Researcher: The site is mostly strand, with an aromatic ring and aliphatic side chains beside charged groups and a polar loop. A binder has to cover the greasy parts without leaving the polar ones unpartnered. Our target is a bacterial translation elongation factor EFTu-like domain-containing protein, and our binder is a nanobody.

The target sequence is MVVLGRAEVRATFKIPKHGFIAGCYVVEGEIRRNAKARVLRQTEVKFEGEFASLKHHTEDVREIRQGFECGIGLKGFNDIKVGDQIECFTTELVPVA

The starting nanobody is QVQLVESGGGLVQAGDSLRLSCAASGRTFSTGTSGWFRQALGKEREFVAVISRSGGRTYYTDSVKGRFTISRDNAKNTVYLQMNSLKPEDTAVYYCARIAAKTDLLFALEEIFDYWGQGTQVTVSS

A model of the two together, with the target as the first chain:
Amino acid sequence: MVVLGRAEVRATFKIPKHGFIAGCYVVEGEIRRNAKARVLRQTEVKFEGEFASLKHHTEDVREIRQGFECGIGLKGFNDIKVGDQIECFTTELVPVA
Amino acid sequence: QVQLVESGGGLVQAGDSLRLSCAASGRTFSTGTSGWFRQALGKEREFVAVISRSGGRTYYTDSVKGRFTISRDNAKNTVYLQMNSLKPEDTAVYYCARIAAKTDLLFALEEIFDYWGQGTQVTVSS
Repeated sequence: MVVLGRAEVRATFKIPKHGFIAGCYVVEGEIRRNAKARVLRQTEVKFEGEFASLKHHTEDVREIRQGFECGIGLKGFNDIKVGDQIECFTTELVPVA
Repeated sequence: QVQLVESGGGLVQAGDSLRLSCAASGRTFSTGTSGWFRQALGKEREFVAVISRSGGRTYYTDSVKGRFTISRDNAKNTVYLQMNSLKPEDTAVYYCARIAAKTDLLFALEEIFDYWGQGTQVTVSS
């Protein structure tokens, strides 16, 4: 497991048909759309899975670096709350890249 | 019930200015980021400008940068769009919108805006 970055949830938005979008600020590293997501609430893991979306202002993006705001959707998880941490990671063995 | 009411639209000539206002009617108790969108005849509604809850941060679509200014007066619960150097391509119905969540984040995604006005027509002739 390689941690790529971490974002702090600062707002949540309900989207019909898609669940919630977490309004986040990337505090460390970067968030990549194609990596894995883990939701941490205090010391507890609330979710581990995939990103459904990654957005900046009006656009879907592949990645967001530290210091920027983003909207994050998570596949199958809608219990996201303000104050949660979203950790971006990969579990891939990288013999090819 | 929260209602947003736009005003200030009209017919003007290219190069003119207009100021749109968006007032909340009834009781408004939760306002976050506020914005303006517009829809020209036969086109999809598009983002124009957004302003944070505090008013300290703004973001504009490229075609209006330098010409339009979004502002807000939280004491009057009103958001404004000052439109200068108007062009025929600015002709559209202008809608104000607000996010219910109390946040200072700047998002311009149409889908996250909870409250919408009825729209006000702005027509710019050559």

Modeller: Every structure and binding effect here is predicted; none is measured. Numbering runs sequentially along each chain, without an antibody scheme. Initially, the binder's CDR3 lies across the target's strands around Phe13, Ile15 and Gly23, and reaches the loop carrying His57 and Thr58. In CDR2, binder Arg57 forms a salt bridge with target Glu69. Each trial is compared with the template, the best design so far.

Researcher: How does Ala101 to His, in CDR3, look for binding?

Modeller: Unremarkable, with predicted binding unchanged. Alanine grazes target Phe13, while histidine only brushes target Thr12, and binder Thr103 loses its contact with Phe13. The ring finds no substantial partner, and the template stays.

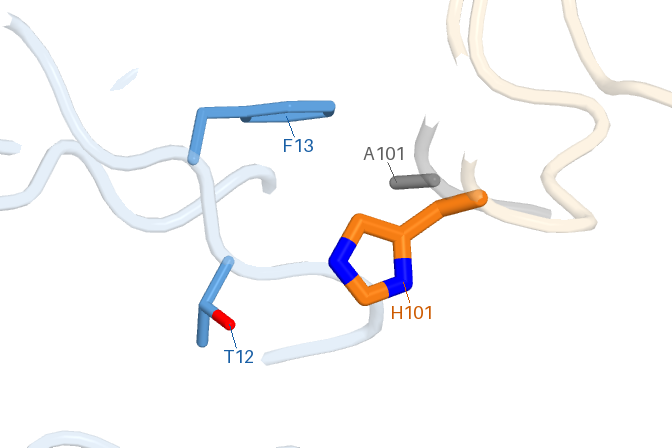
Ala101 to His near target Thr12 and Phe13, with the old side chain gray, the new one orange and target residues blue. The close-ups each come from a single predicted structure, whose polar contacts are dashed; the text goes by what most predictions agree on, which may be fewer bonds.

Researcher: Might the Phe107 to Leu variant, also in CDR3, be expected to bind more poorly?

Modeller: No; it should bind better. Phenylalanine lies against target Phe13, Gly23, Cys70 and Gly71. Leucine keeps only Cys70, and binder Ile112 leaves target Ile15, but binder Ala108 gains a backbone-to-backbone hydrogen bond with target His57. Perhaps the smaller side chain lets the loop settle into that bond. Leu107 enters the template.

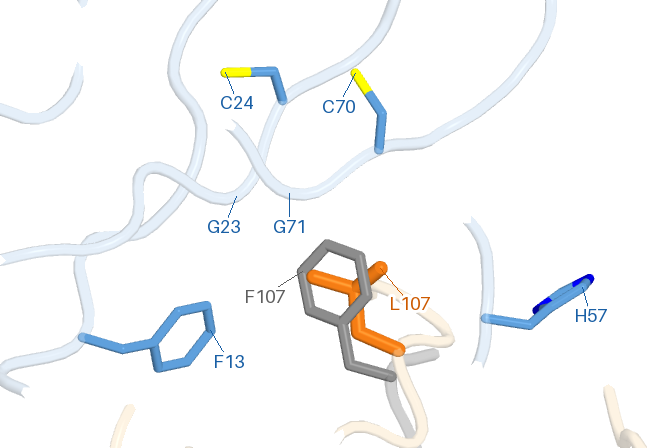
Phe107 to Leu, with target Phe13, Gly23, His57, Cys70 and Gly71.

Researcher: Does Thr103 to Leu strengthen or weaken the complex?

Modeller: It weakens it greatly in the prediction. This CDR3 threonine rests against target Phe13, whereas the leucine variant has no reliable placement. A longer, wholly nonpolar side chain may not fit here. We keep threonine.

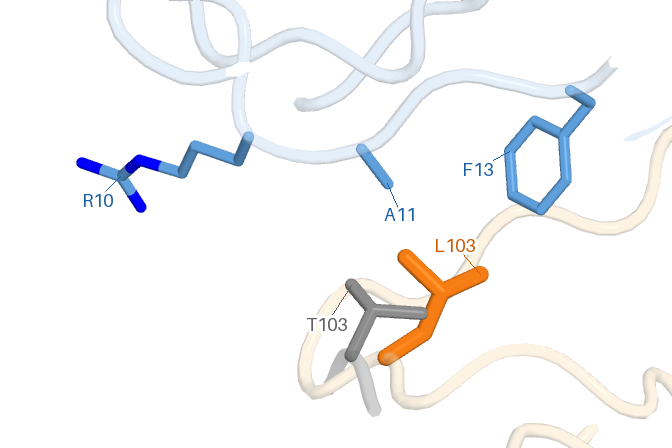
Thr103 to Leu beside target Arg10, Ala11 and Phe13.

Researcher: Explain whether combining Tyr59 to Arg, Thr103 to Ser and Leu106 to Asn gains or loses affinity.

Modeller: It loses predicted affinity. In CDR2, Arg59 keeps tyrosine's contact with target His57 and adds a hydrogen bond. In CDR3, Asn106 retains the backbone bonds to target His57 and Glu69, but Ser103 gives up Phe13 and only skims target Arg10 and Ala11. Binder Leu109 gains contact with His57, and binder Glu111 pairs with target Lys55. Those gains evidently fall short, though no single mutation can be blamed. None is kept.

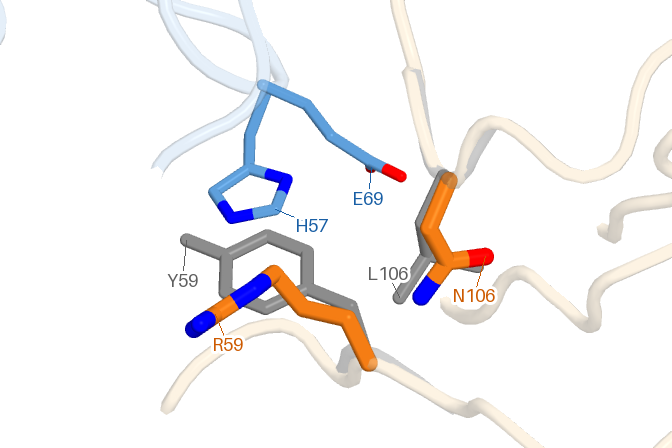
Leu106 to Asn and Tyr59 to Arg, with target His57 and Glu69.

Researcher: How does Glu111 to Val, in CDR3, look?

Modeller: Computed binding is about the same. Both side chains lean on target Ile15, suggesting that either glutamate's carbon stem or valine can supply this nonpolar contact. Glutamate stays.

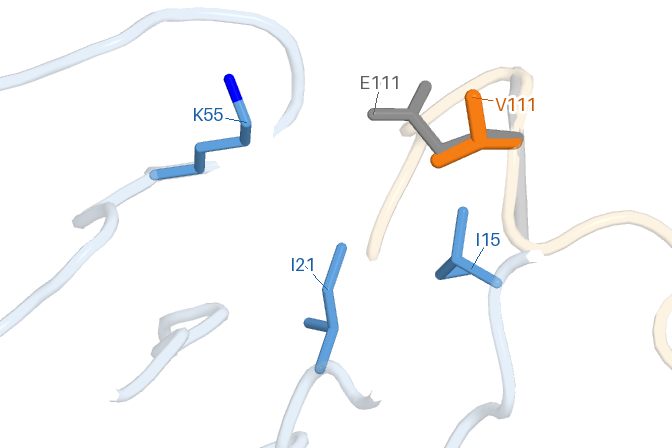
Glu111 to Val near target Ile15, Ile21 and Lys55.

Researcher: Would you expect poorer binding from Leu109 to Arg?

Modeller: Yes, poorer binding is expected. This CDR3 leucine sits against target Lys55 and Thr58, and with arginine the arrangement becomes uncertain. A positive charge beside that lysine is a plausible cause. The template is unchanged.

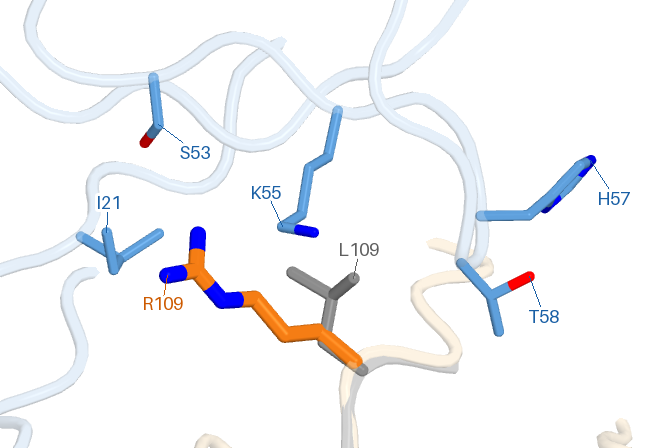
Leu109 to Arg, with target Lys55, His57 and Thr58.

Researcher: Do Val50 to Ile, Ala101 to Val and Ala108 to Gly together strengthen or weaken the complex?

Modeller: They strengthen the modelled complex. Position 50, in CDR2, has no consistent target contact either way. Val101 settles against target Phe13, which alanine only grazed, and Gly108 preserves the backbone bond to target His57. Better cover of the aromatic ring could explain the gain, but the mutations are not separated. All three join the template.

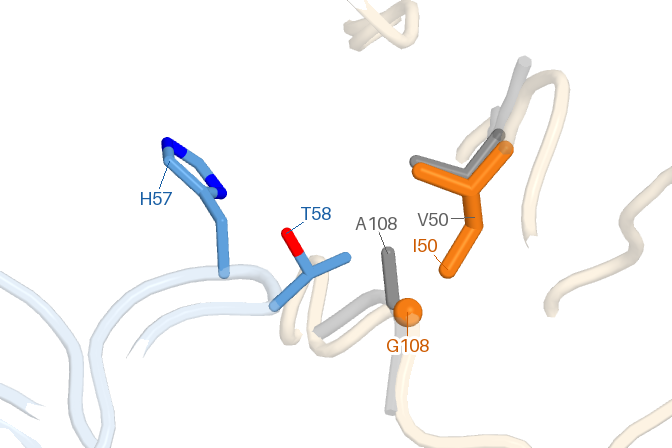
Ala108 to Gly and Val50 to Ile, with target His57 and Thr58.

Researcher: Is affinity gained or lost with Tyr59 to Arg, Leu106 to Ile and Gly108 to Ala?

Modeller: It is predicted to be lost. Arg59 again adds a hydrogen bond to target His57, and binder Glu111 again pairs with target Lys55. Ala108 keeps its backbone bond, but Ile106 loses the one to His57 while retaining Glu69. Branching near the backbone might disturb the loop, though any of the mutations could contribute. We retain the template.

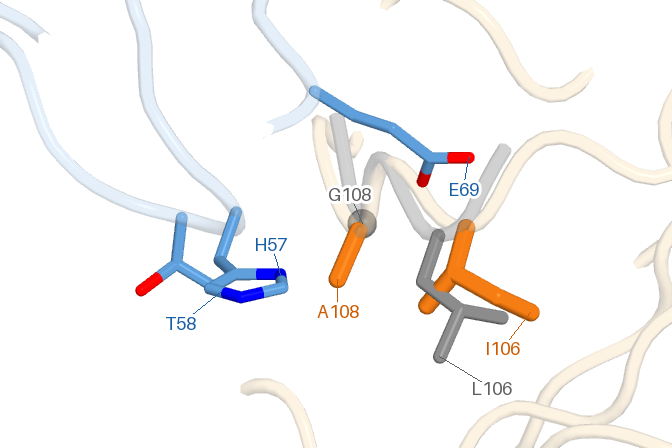
Leu106 to Ile and Gly108 to Ala near target His57, Thr58 and Glu69.

Researcher: How does Ile112 to Tyr, in CDR3, look for binding?

Modeller: Very poor; predicted binding deteriorates sharply. Isoleucine touches target Phe13, while tyrosine also reaches target Ile15 and Ile21. Binder Leu107 gains contact with Phe13 as Thr103 loses it. The wider contact does not explain the drop; the ring may crowd its neighbours or bury its hydroxyl unfavorably. Isoleucine remains.

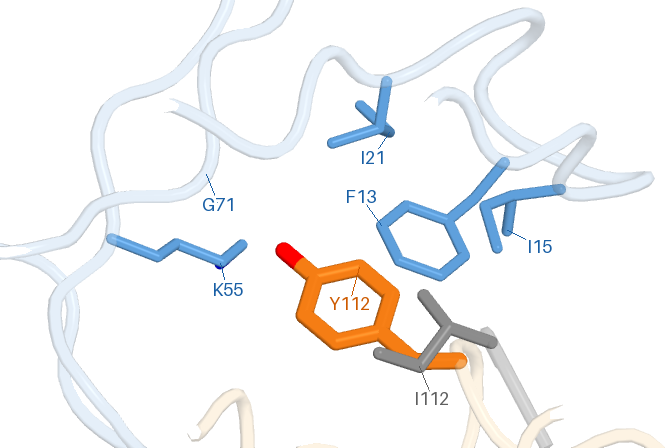
Ile112 to Tyr among target Phe13, Ile15 and Ile21.

Researcher: Might Thr103 to Val be expected to bind more poorly?

Modeller: Yes, it should bind less well. Valine meets target Ala11 instead of Phe13, and binder Val101 also loses Phe13, although binder Leu105 picks it up. Valine nearly matches threonine in shape, so the hydroxyl may matter. Since the serine combination also falls short, shape could matter too. Threonine stays.

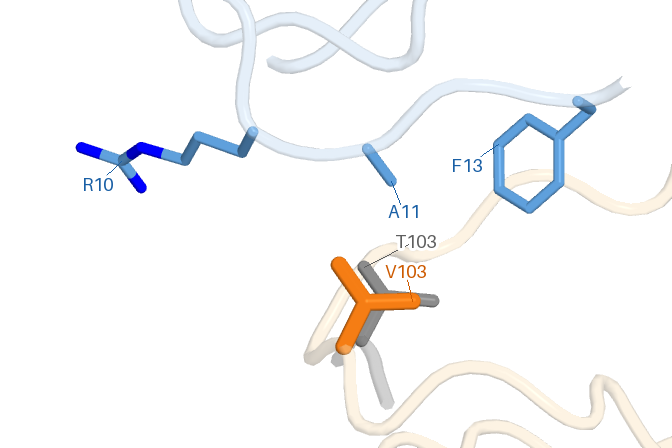
Thr103 to Val beside target Arg10, Ala11 and Phe13.

Researcher: Do Tyr59 to Thr, Gly108 to Gln and Ile112 to Val strengthen or weaken the complex?

Modeller: They are predicted to weaken it severely. In the template, Tyr59 and Gly108 engage target His57, and Ile112 meets target Phe13. The variant has no dependable binding geometry. Trimming those side chains while enlarging the glycine may disrupt both patches, but the cause is unresolved. We discard the set.

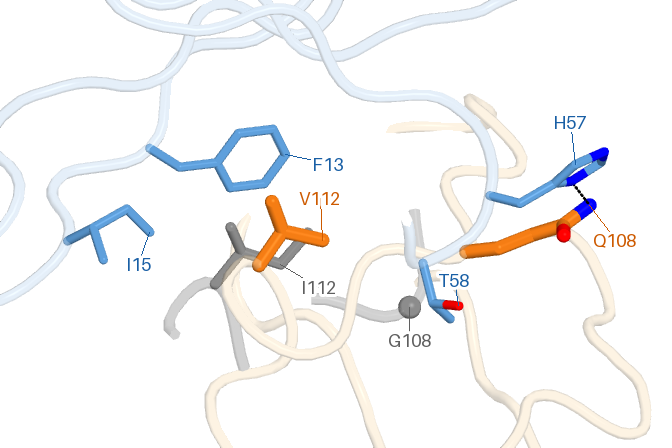
Gly108 to Gln and Ile112 to Val, with target Phe13, Ile15, His57 and Thr58.

Researcher: Explain whether Leu109 to Pro gains or loses affinity against the template.

Modeller: It gains predicted affinity. Proline keeps leucine's contacts with target Lys55 and Thr58. Elsewhere, binder Ile50 now reaches Thr58, Thr103 adds target Ala11, and Leu106 nestles against target His57. Proline restricts the backbone, so it may hold CDR3 in a shape that fits more closely. Pro109 is carried forward.

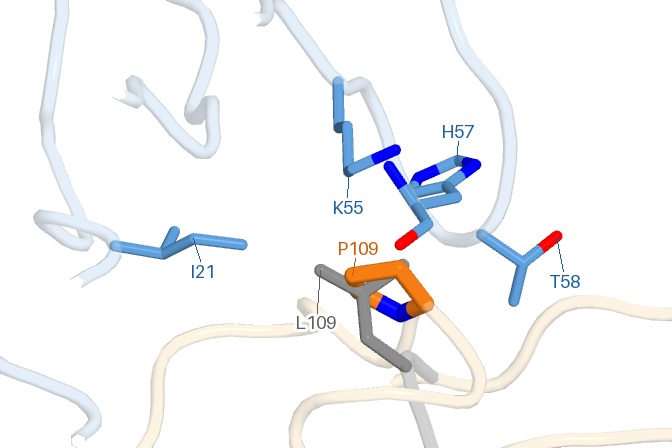
Leu109 to Pro near target Lys55, His57 and Thr58.

Researcher: How does Leu107 to Ile look?

Modeller: Unremarkable; expected binding hardly moves. By now leucine touches target Phe13, Cys70 and Gly71, while isoleucine touches Gly23 and Cys70. This patch seems to accept either aliphatic shape. Leucine stays.

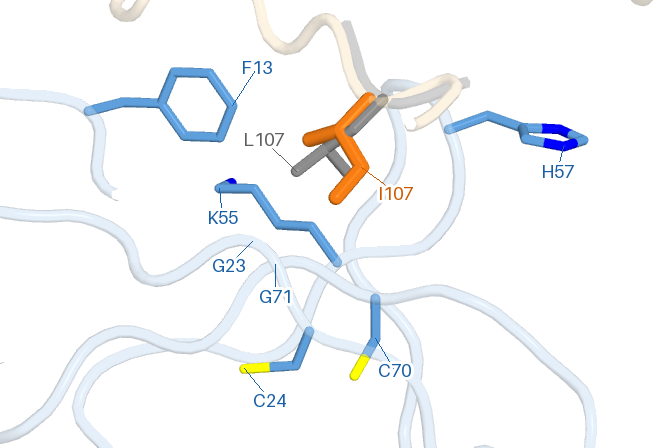
Leu107 to Ile, with target Phe13, Gly23, Cys70 and Gly71.

Researcher: Should Ile50 to Trp, Val101 to Ile and Leu105 to Ile together bind more poorly?

Modeller: Yes, much poorer binding is expected. The original residues touch the target at Thr58, at Phe13, and at Gly23 and Glu69, respectively. The variant cannot be placed with any certainty. Tryptophan's bulk is a suspect, but its effect is not isolated. The template stands.

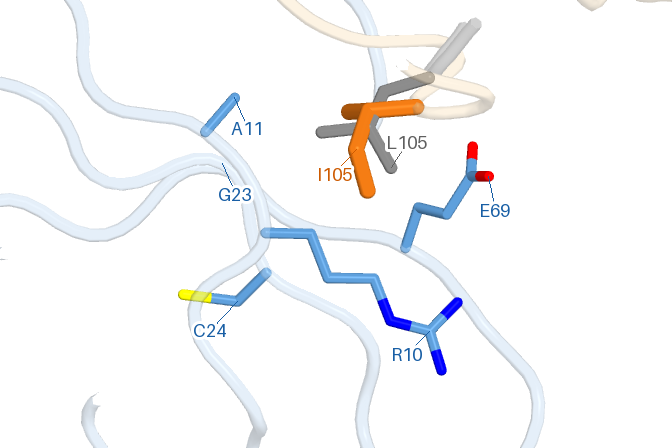
Leu105 to Ile near target Ala11, Gly23 and Glu69.

Researcher: Do Thr103 to His, Gly108 to Ser and Pro109 to Thr strengthen or weaken the complex?

Modeller: They weaken it markedly in the prediction. The template uses these positions to meet target Ala11 and Phe13, bond to His57, and cover Lys55 and Thr58. Where the variant sits is unclear. Replacing the glycine and proline could reshape the loop, and histidine could crowd position 103. None is adopted.

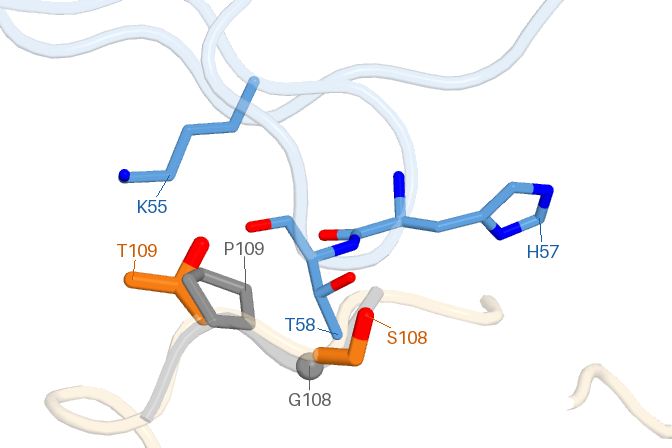
Pro109 to Thr and Gly108 to Ser, with target Lys55, His57 and Thr58.

Researcher: Does Leu106 to His gain or lose affinity?

Modeller: It loses a great deal of predicted affinity. Leucine lies against target His57 while its backbone bonds to target Glu69; histidine yields no trustworthy arrangement. A flat, polar ring may fit badly here and unsettle that bond. We keep leucine.

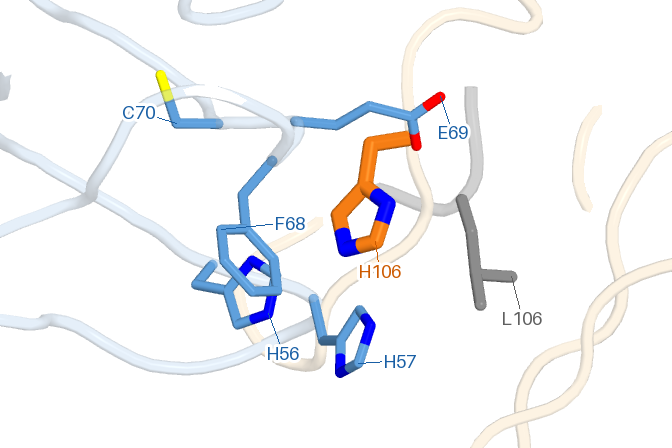
Leu106 to His, with the variant laid onto the earlier design's pose, near target His57 and Glu69.

Researcher: How does Ser34 to Ala, in CDR1, look for binding?

Modeller: Neutral, with computed binding about the same. Neither residue has a lasting target contact, so the interface probably has little use for this hydroxyl. Serine stays.

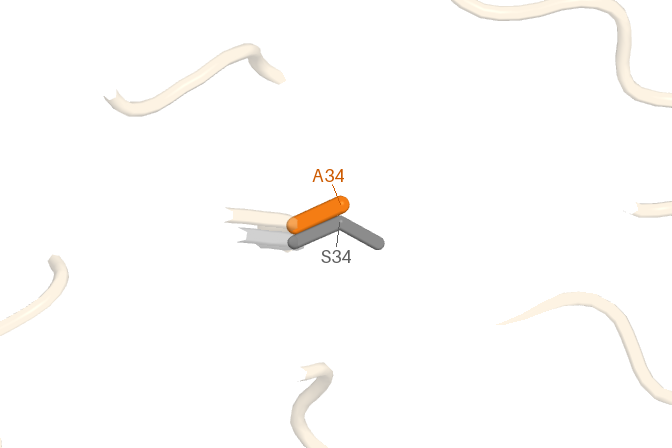
Ser34 to Ala, with no target residue close enough to be drawn.

Researcher: Might Leu105 to Arg, Gly108 to Leu and Pro109 to Tyr be expected to bind more poorly?

Modeller: Yes, far poorer binding is expected. Leu105 lies against target Gly23 and Glu69, while Gly108 and Pro109 engage target Lys55, His57 and Thr58. The variant has no convincing bound position. Every replacement is larger, so crowding is plausible, even though arginine could in principle pair with Glu69. The template is retained.

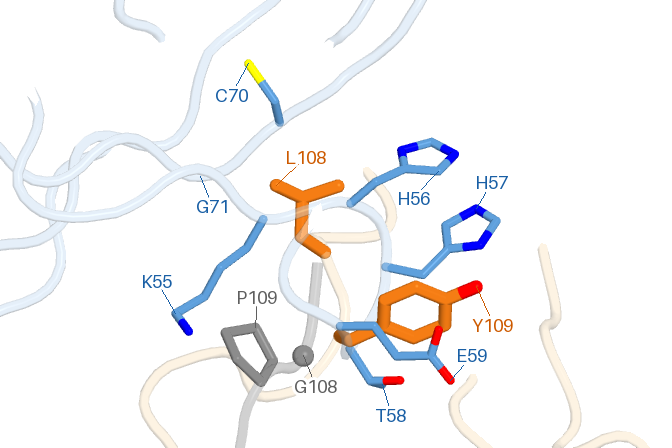
Pro109 to Tyr and Gly108 to Leu, with the variant laid onto the earlier design's pose, near target Lys55, His57 and Thr58.

Researcher: Which design is best overall?

Modeller: The one carrying Val50 to Ile, Ala101 to Val, Phe107 to Leu, Ala108 to Gly and Leu109 to Pro. It is predicted to bind far better than the start, with a confidently modelled interface.

Its sequence is QVQLVESGGGLVQAGDSLRLSCAASGRTFSTGTSGWFRQALGKEREFVAIISRSGGRTYYTDSVKGRFTISRDNAKNTVYLQMNSLKPEDTAVYYCARIAVKTDLLLGPEEIFDYWGQGTQVTVSS

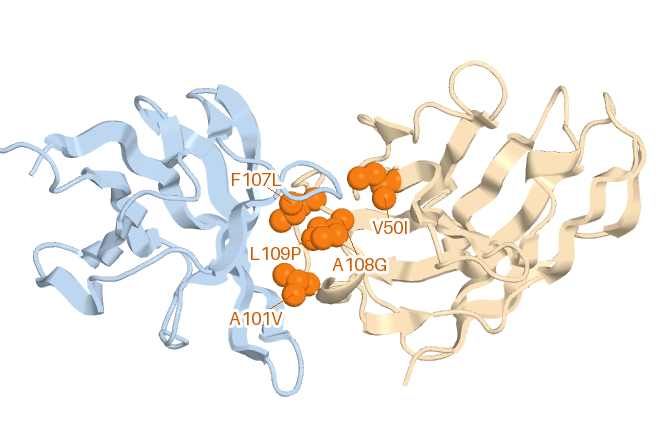
The final complex, with the target pale blue, the binder pale orange and side chains that differ from the start as orange spheres.

Researcher: What does this target want from a binder?

Modeller: The predictions favor modest aliphatic side chains around target Phe13, supplied by binder Ile99, Val101, Leu107 and Ile112, with threonine specifically at 103. Binder Leu105 covers target Gly23 and Glu69, and Leu107 also covers Cys70 and Gly71.

At the target's loop, they favor binder Leu106 and Tyr59 against His57, a backbone bond from Gly108 to His57, and Pro109 against Lys55 and Thr58. Framework Phe47 and CDR2 Ile50 also meet Thr58. Target Glu69 takes a backbone bond from Leu106 and a salt bridge from binder Arg57. Binder Glu111 touches Ile15 and pairs with Lys55, although valine is tolerated there in an earlier template.

The predictions argue against leucine or valine at 103, histidine at 106, arginine at 109 and tyrosine at 112. Larger residues at 108 are suspect, but appear only in combinations. Overall, they favor a compact, closely fitting CDR3 over added bulk or extra contacts.